An arginine on one helix of the target marked the site, lying beside a patch of aromatic side chains and, beyond that, a loop of alanine and proline. The target was a bacterial cysteine-rich CPCC domain-containing protein, possibly a single domain of it, and the binder was a 120-residue nanobody. All structures and effects on binding described here were computed, and are best read as plausible estimates, not measurements.

Target sequence: MGNTKLCCACAAPLTPDFVGPNPNCCRHCTDEQGNVRPRETIQAGLAQWFRTWQPNLDDETAMVRAEHYMKAMPHWA

Starting binder: QVQLQESGGGLVQAGGSLRLSCAASGSISSFIFIDWDRQAPGKQRELVATIYINGQLHYADSVKGRFTISRDNAKNTVYLQMNSLKPEDTAVYYCNAFRPGYDRFGKNYWGQGTQVTVSS

Here is the predicted structure of the unmutated complex.
């Protein structure tokens, strides 16, 4: 809804609560210098997040979902 | 807001076939994945099949070779073709879809479910 910019690494809405030192990425996906965190770190976090939404999802499937999610993001494409 | 509606469930003899449909009220072309899940009485919901945006497919071991997931973007519909049905396939079947950034960090959309009952 509207023109909210999305994090380039995870698609989180870049509202004031999520903005960080990188204008294109949220503060959860970047370090204090604004560098995007390692791919594997972000993938593991997304996989765990998918498991909170679908608790019967096994670890391997959740990691594959996170990979597909990340490939749809500008930073990882 | 996209709404999902499952249909095609019913009572079928073991060995029979059913085709489930998941019709969306809007475009499905932007969903990263669309799932079919099922839940039998007294059991946890389990993933049955997934179709990803790039066309890659995933199936649970228990249905591999018997079930086929497909999509028709023009009709905004996802299908689950279920062949060689067994009594253990009896469950409520749900479709579920996900796209990032739409509703507070990517919201899953769930249908109401359709009952499949396979008699022995």
């Amino acid at each position: 809804m509207g023109n909210t910019k999305l994090c380039c690494a995870c698609a989180a809405p870049l509202t004031p609560d999520f903005v960080g030192p990188n204008p294109n990425c949220c503060r959860h996906c970047t370090d204090e210098q604004g560098n995007v965190r390692p791919r594997e770190t972000i993938q593991a976090g997304l996989a765990q997040w998918f498991r909170t939404w679908q608790p019967n999802l096994d670890d391997e499937t959740a990691m594959v979902r996170a990979e597909h999610y990340m490939k749809a993001m500008p930073h990882w494409a | 807001q996209v709404q999902l509606q499952e249909s095609g469930g019913g009572l079928v003899q073991a060995g029979g076939s059913l085709r489930l449909s998941c019709a969306a009220s809007g475009s499905i072309s932007s969903f990263i994945f669309i799932d079919w899940d099922r839940q039998a009485p007294g059991k946890q919901r389990e993933l049955v099949a997934t179709i990803y945006i790039n066309g890659q497919l995933h199936y649970a071991d228990s249905v591999k070779g018997r079930f086929t997931i497909s999509r028709d973007n023009a009709k905004n519909t996802v299908y689950l073709q279920m062949n060689s049905l067994k009594p253990e396939d009896t469950a409520v079947y749900y479709c579920n879809a996900f796209r990032p950034g739409y509703d507070r960090f990517g919201k899953n959309y769930w249908g109401q479910g359709t009952q499949v009952t396979v008699s022995s």

Residues were numbered sequentially along each chain, not by an antibody scheme. The arginine, target R65, began in a salt bridge with binder D35. The binder's CDR1 and CDR2 loops lay against the R65 helix, while CDR3 covered target W49, F50, W53 and Y69 and reached the loop around A11. Each trial changed the binder and was compared with the parent, the best design up to that point.

Trial 1 made the change Y52E in CDR2, where the tyrosine had rested against target V64, R65 and H68. For this variant, predicted affinity fell relative to the parent, and no reliable pose emerged. Glutamate might in principle pair with R65, but it probably could not replace a broad ring lying across the helix.

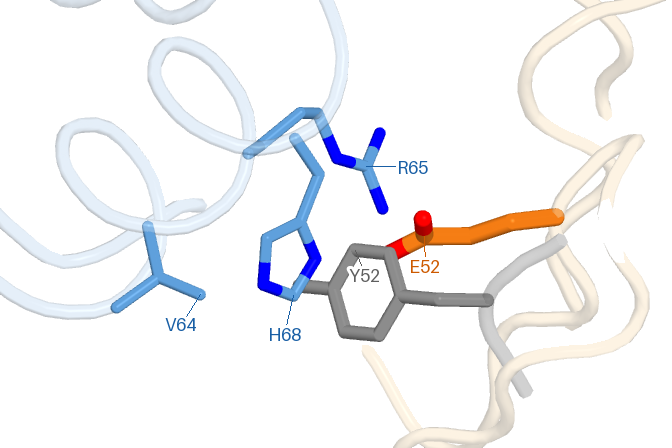
Binder change Y52E beside target V64, R65 and H68, with the old side chain in gray, the new one in orange and target residues in blue. Each close-up shows one of several predicted models, with close polar atoms joined by dashes; the description keeps to bonds found in a majority of the models.

Trial 2 combined F33Y in CDR1 with F105V and G106W in CDR3. F33 had contacted target F50 and R65, F105 had lain against target C10, A12, P13 and W49, and G106 had grazed target W49 and W53. Predicted binding was far below the parent's, and the binder could not be placed with confidence. A lost ring at 105, crowding at 106 or a poorly tolerated hydroxyl at 33 could each have contributed.

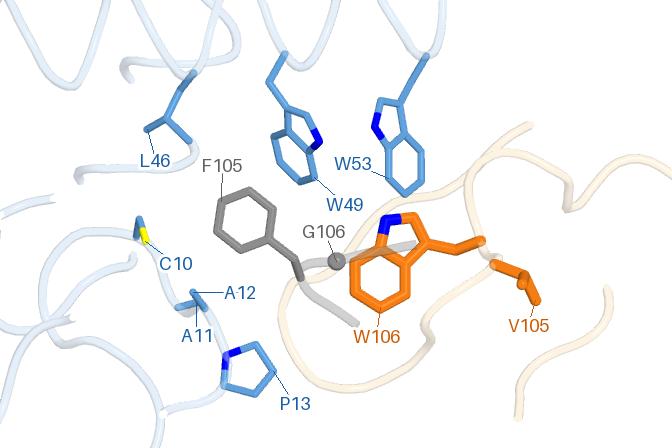
F105V and G106W laid onto the parent's pose, near target C10 to P13, W49 and W53.

In trial 3 the binder was changed by D35E, Y52K and N54A. D35 had formed the salt bridge to target R65, Y52 had covered target V64, R65 and H68, and N54 had only brushed H68. A large impairment of binding was predicted, with no dependable pose. Lysine would bring a positive charge near R65, and the longer glutamate might misalign the salt bridge, although the effects could not be separated.

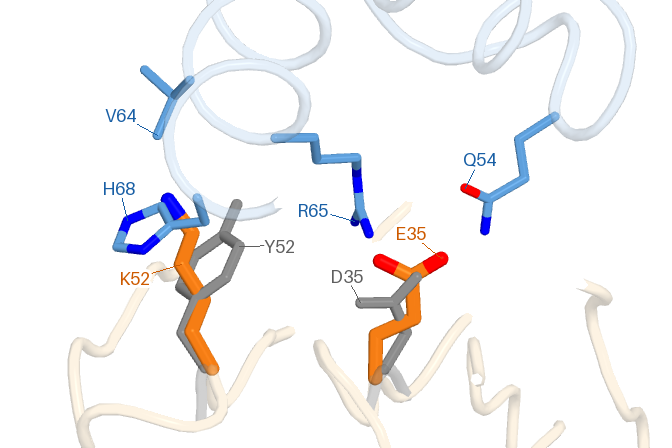
Y52K and D35E laid onto the parent's pose, with target Q54, V64, R65 and H68.

Trial 4 introduced P100L and R104G in CDR3. The proline had contacted target A11, Y69 and M73, and the arginine had made slight contact with target P13. The pair produced tighter predicted binding, and the variant became the parent. L100 kept Y69 and M73 but left A11, while G104 lay lightly against target L6, A11 and P13. Binder F105 gave up target C10 but gained packing on F18 and a backbone-to-backbone hydrogen bond with A11. Removing a proline and adding a glycine may have freed the loop to settle against the target, but neither change was tested alone.

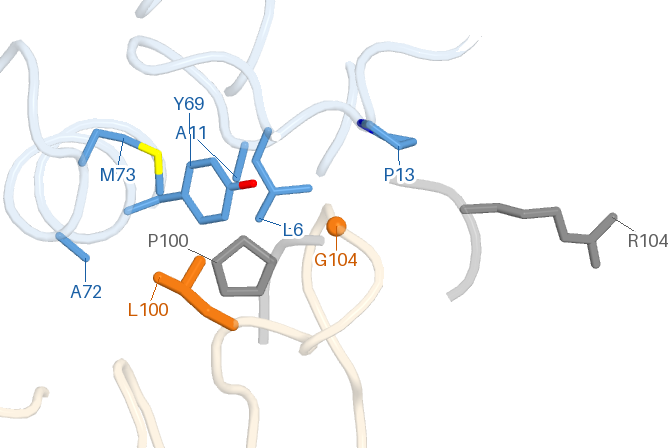
P100L and R104G with target L6, A11, P13, Y69 and M73.

Trial 5 brought together I32Y, D35W and Y52L. I32 in CDR1 had rested on target H68 and Y69, D35 had paired with target R65, and Y52 had lain along the same helix. Predicted binding of the mutant was greatly diminished, and its pose was unresolved. Tryptophan removed a charge partner of R65 and added bulk, a plausible cause, though the other changes also reshaped the surface facing this helix.

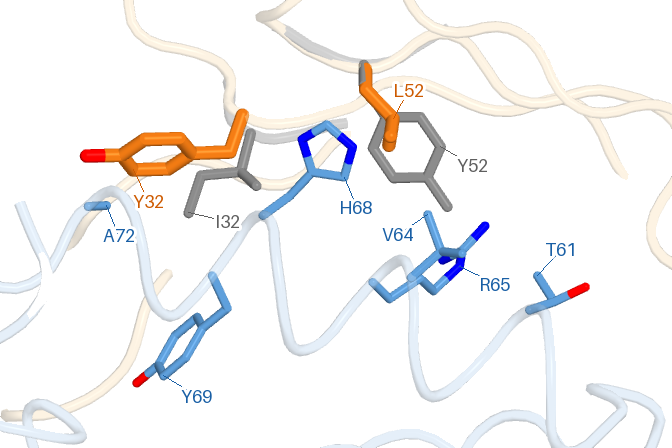
Y52L and I32Y laid onto the parent's pose, along target V64, R65, H68 and Y69.

Trial 6 paired F98L with D103E in CDR3. In the parent, F98 sat among target W49, F50, W53 and Y69, whereas D103 only skimmed target L6 and P13. With these changes, the modelled complex seemed much more loosely bound. L98 retained F50 and Y69 but lost both tryptophans, and E103 made no lasting contact. Binder Q44 gained packing on target N56, but binder I32 left H68, and F105 lost its A11 hydrogen bond and its F18 contact. Leucine was probably too small to fill the aromatic patch, though D103E may have shared the cost.

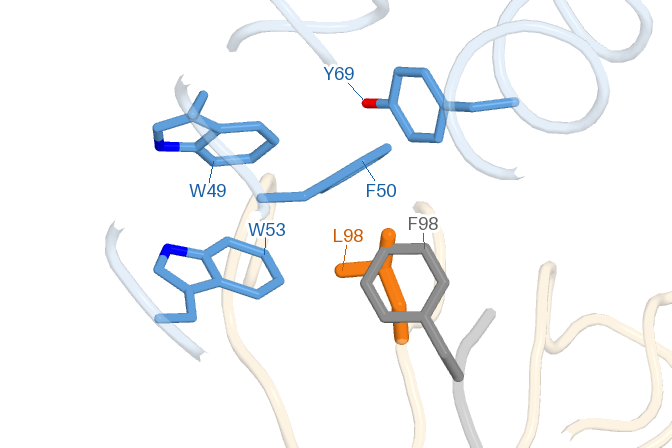
F98L among target W49, F50, W53 and Y69.

Trial 7 comprised F98Y, Y102V and D103L. F98 had occupied the aromatic patch, Y102 had grazed target L6, and D103 had grazed target L6 and P13. Predicted affinity fell relative to the parent. Y98 kept the same aromatic partners and L103 the same light contacts, while V102 had no stable contact and binder H58 lost target T61. A hydroxyl may be unwelcome among those rings, but the contacts did not single out a cause.

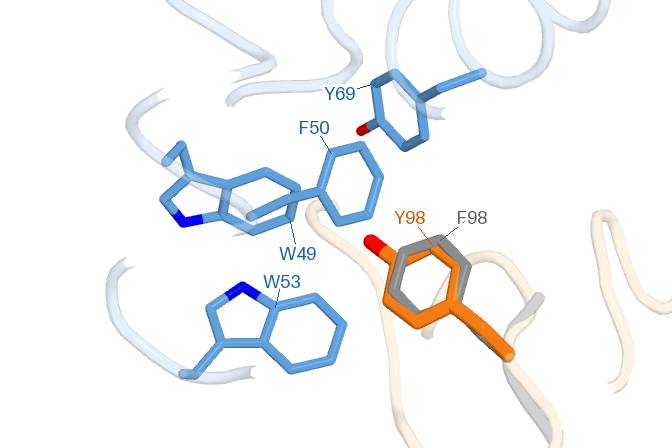
F98Y among target W49, F50, W53 and Y69.

Trial 8 tested G101S, at a CDR3 position in marginal contact with target L6. Predicted binding rose above the parent's, and the change was carried forward. Serine touched L6 just as lightly, so the contacts did not explain the gain. It may have steadied the loop, since serine allows fewer backbone conformations than glycine.

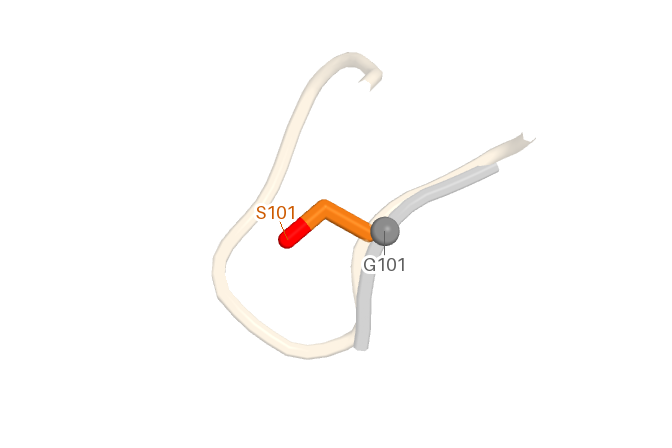
G101S, with no target residue close enough to be drawn.

In trial 9 the binder was changed by F105I alone. The phenylalanine had packed against target A12, P13, F18 and W49, with its backbone hydrogen-bonded to A11. Severe impairment of binding was predicted, and no credible pose was found. Hydrophobicity alone was apparently insufficient: the branched isoleucine probably could not span the target's loop and W49 as the flat ring had.

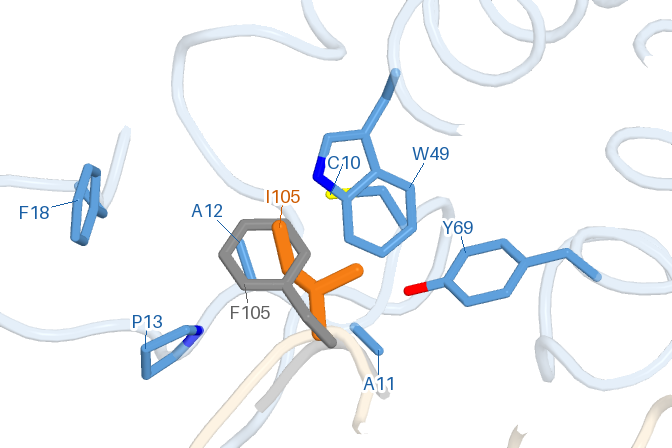
F105I with target A11, A12, P13, F18 and W49.

Trial 10 combined Y52N with F105I, replacing the ring on the target's R65 helix and the ring between its A11 loop and W49. The combination produced far weaker predicted binding, again without a reliable pose. Because F105I had been so costly by itself, the trial said little about asparagine at 52.

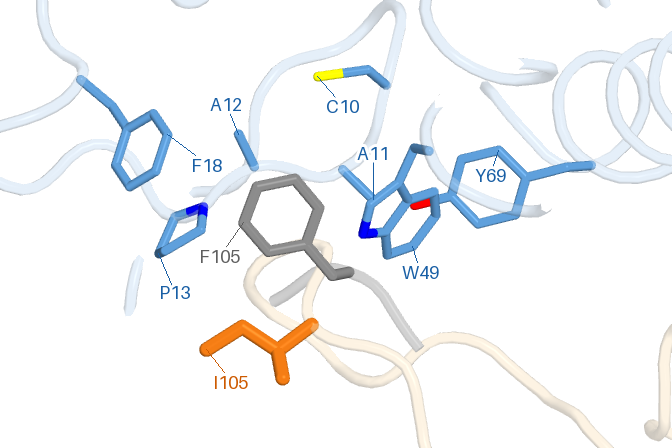
F105I laid onto the parent's pose, near target A11, A12, P13, F18 and W49.

Trial 11 introduced T50D in CDR2 with D103R and N108M in CDR3. T50 had hydrogen-bonded to target R65, D103 had skimmed target L6 and P13, and N108 by then made only slight contact with target W53. Predicted binding of the mutant was enhanced, and it became the parent. D50 formed a salt bridge with R65 and M108 packed on W53, while R103 remained peripheral. In the binder's framework, W110 gained target W53 and Q54, and Q44 gained target N56. Packing of binder Q56 on target H68 and of binder H58 on target T61 was lost. Added charge pairing with the arginine and nonpolar cover for the tryptophan were the likeliest benefits, though no change was isolated.

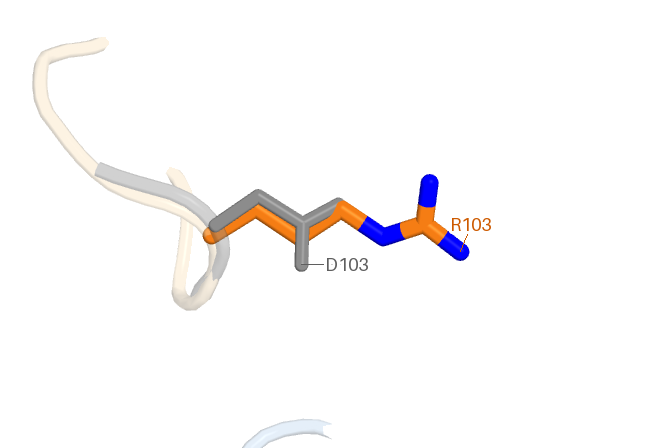
D103R, with no target residue near enough to be shown.

Trial 12 made the CDR3 changes Y102M, F105Y and G106R. Y102 had brushed target L6, F105 had bridged the target's A11 loop and W49, and G106 had grazed target W49, W53 and Y69. The modelled complex seemed far more loosely bound. Y105 left its site and only brushed target M1, while R106 packed on target A11, A12, W49 and Y69 and hydrogen-bonded to the C10 backbone. M102 made no stable contact, and binder L100 lost Y69. The arginine appeared to take over part of the ring's place, and its new contacts evidently did not make up for the rearrangement.

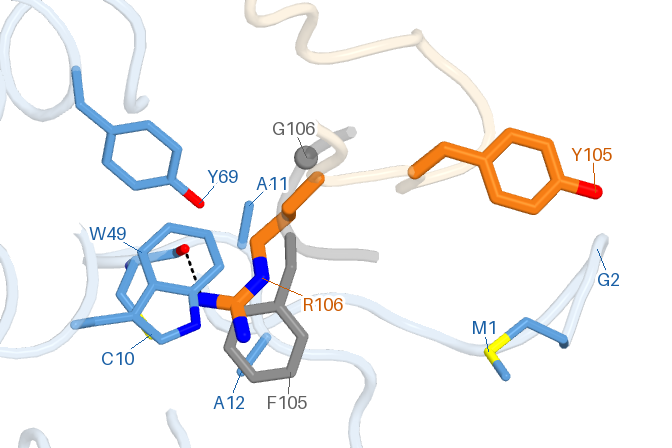
G106R and F105Y with target M1, C10, A11, A12, W49 and Y69.

Trial 13 paired I32V with G106E. I32 had rested on target H68 and Y69, and G106 had lain close to target W49, W53 and Y69. Predicted affinity fell sharply, and the binder's position was uncertain. Valine offered less packing surface, and glutamate would put a charge against aromatic rings. Position 106 may have little room for a side chain, but it was only ever changed together with other positions.

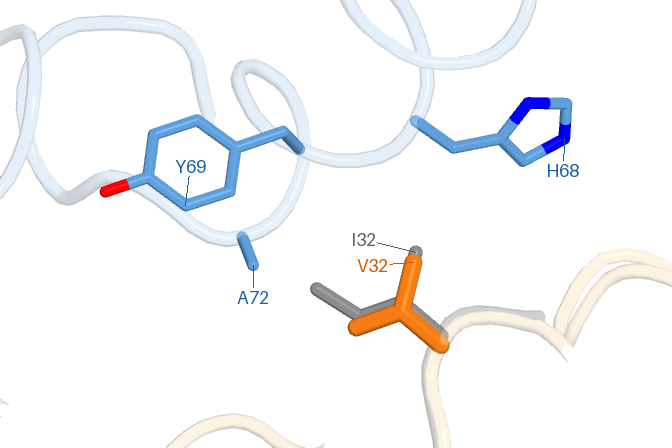
I32V laid onto the parent's pose, beside target H68, Y69 and A72.

Trial 14 tested G104L, where the glycine had lain lightly against target L6, A11 and P13. Predicted binding dropped far below the parent's. L104 only brushed A11, and neighboring F105 lost both its A11 hydrogen bond and its packing on P13, although binder Q44 gained a hydrogen bond to target N56. That backbone bond had also been absent with the original arginine at 104, suggesting that glycine let the two loops approach closely.

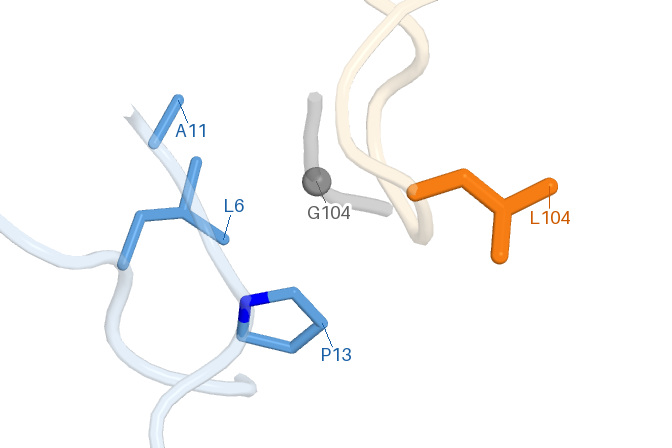
G104L with target L6, A11 and P13.

In trial 15 the binder was changed by I53N, at a CDR2 position with no persistent target contact. No clear net effect on binding was predicted, and the parent was retained. N53 grazed target H68, and binder Q56 regained its packing there. The position probably lay too near the edge of the interface to matter much.

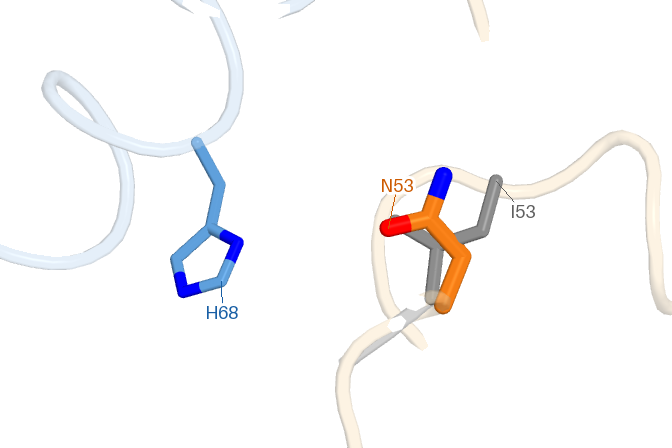
I53N near target H68.

Trial 16 made the change Y52F, removing only the hydroxyl from the ring that covered target V64, R65 and H68. It produced much weaker predicted binding and no trustworthy pose. The contacts did not explain this, since the tyrosine had shown packing but no hydrogen bond to the target. Together with Y52E, the result suggested that both ring and hydroxyl mattered.

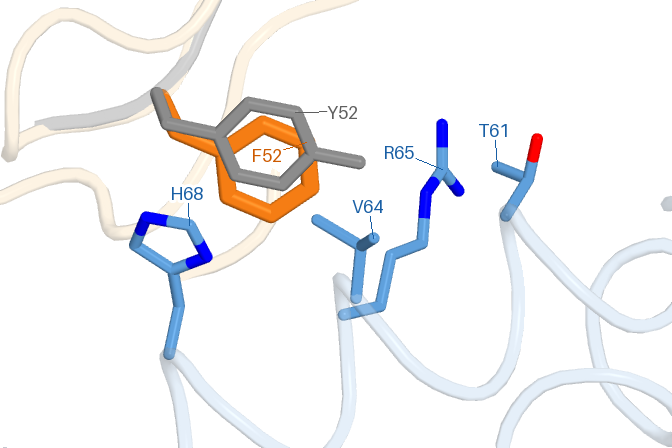
Y52F laid onto the parent's pose, with target T61, V64, R65 and H68.

The best design overall was that of trial 11, which carried T50D, P100L, G101S, D103R, R104G and N108M. It was predicted to bind far better than the starting nanobody, with moderate confidence in the modelled interface.

Final binder: QVQLQESGGGLVQAGGSLRLSCAASGSISSFIFIDWDRQAPGKQRELVADIYINGQLHYADSVKGRFTISRDNAKNTVYLQMNSLKPEDTAVYYCNAFRLSYRGFGKMYWGQGTQVTVSS

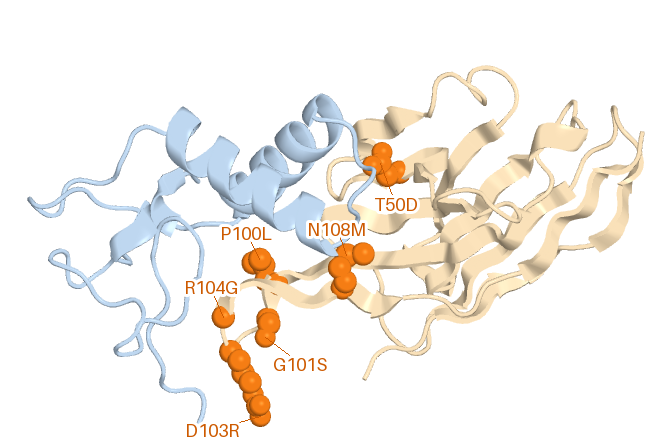
The whole final complex, with the target in pale blue, the binder in pale orange and side chains that differ from the start as orange spheres.

On the target's R65 helix, the predictions favored aspartates at binder positions 35 and 50 to pair with the arginine, and tyrosine specifically at 52, with I32 and F33 packing alongside. Over the aromatic patch they favored nonpolar side chains: phenylalanine at 98 against target W49, F50 and Y69, leucine at 100 against Y69 and M73, and methionine at 108 with framework W110 against W53. At the target's A11 loop they favored phenylalanine at 105, preceded by a glycine that appeared to permit the backbone hydrogen bond, with serine nearby at 101.

The evidence was most direct for binder positions 52, 101, 104 and 105, where single changes were tested, and the other preferences rested on contacts and combined changes. The predictions argued against replacing Y52 or F105, even with similar residues, and against bulk at 104. More tentatively, they disfavored altering D35 or F98, or adding a side chain at 106.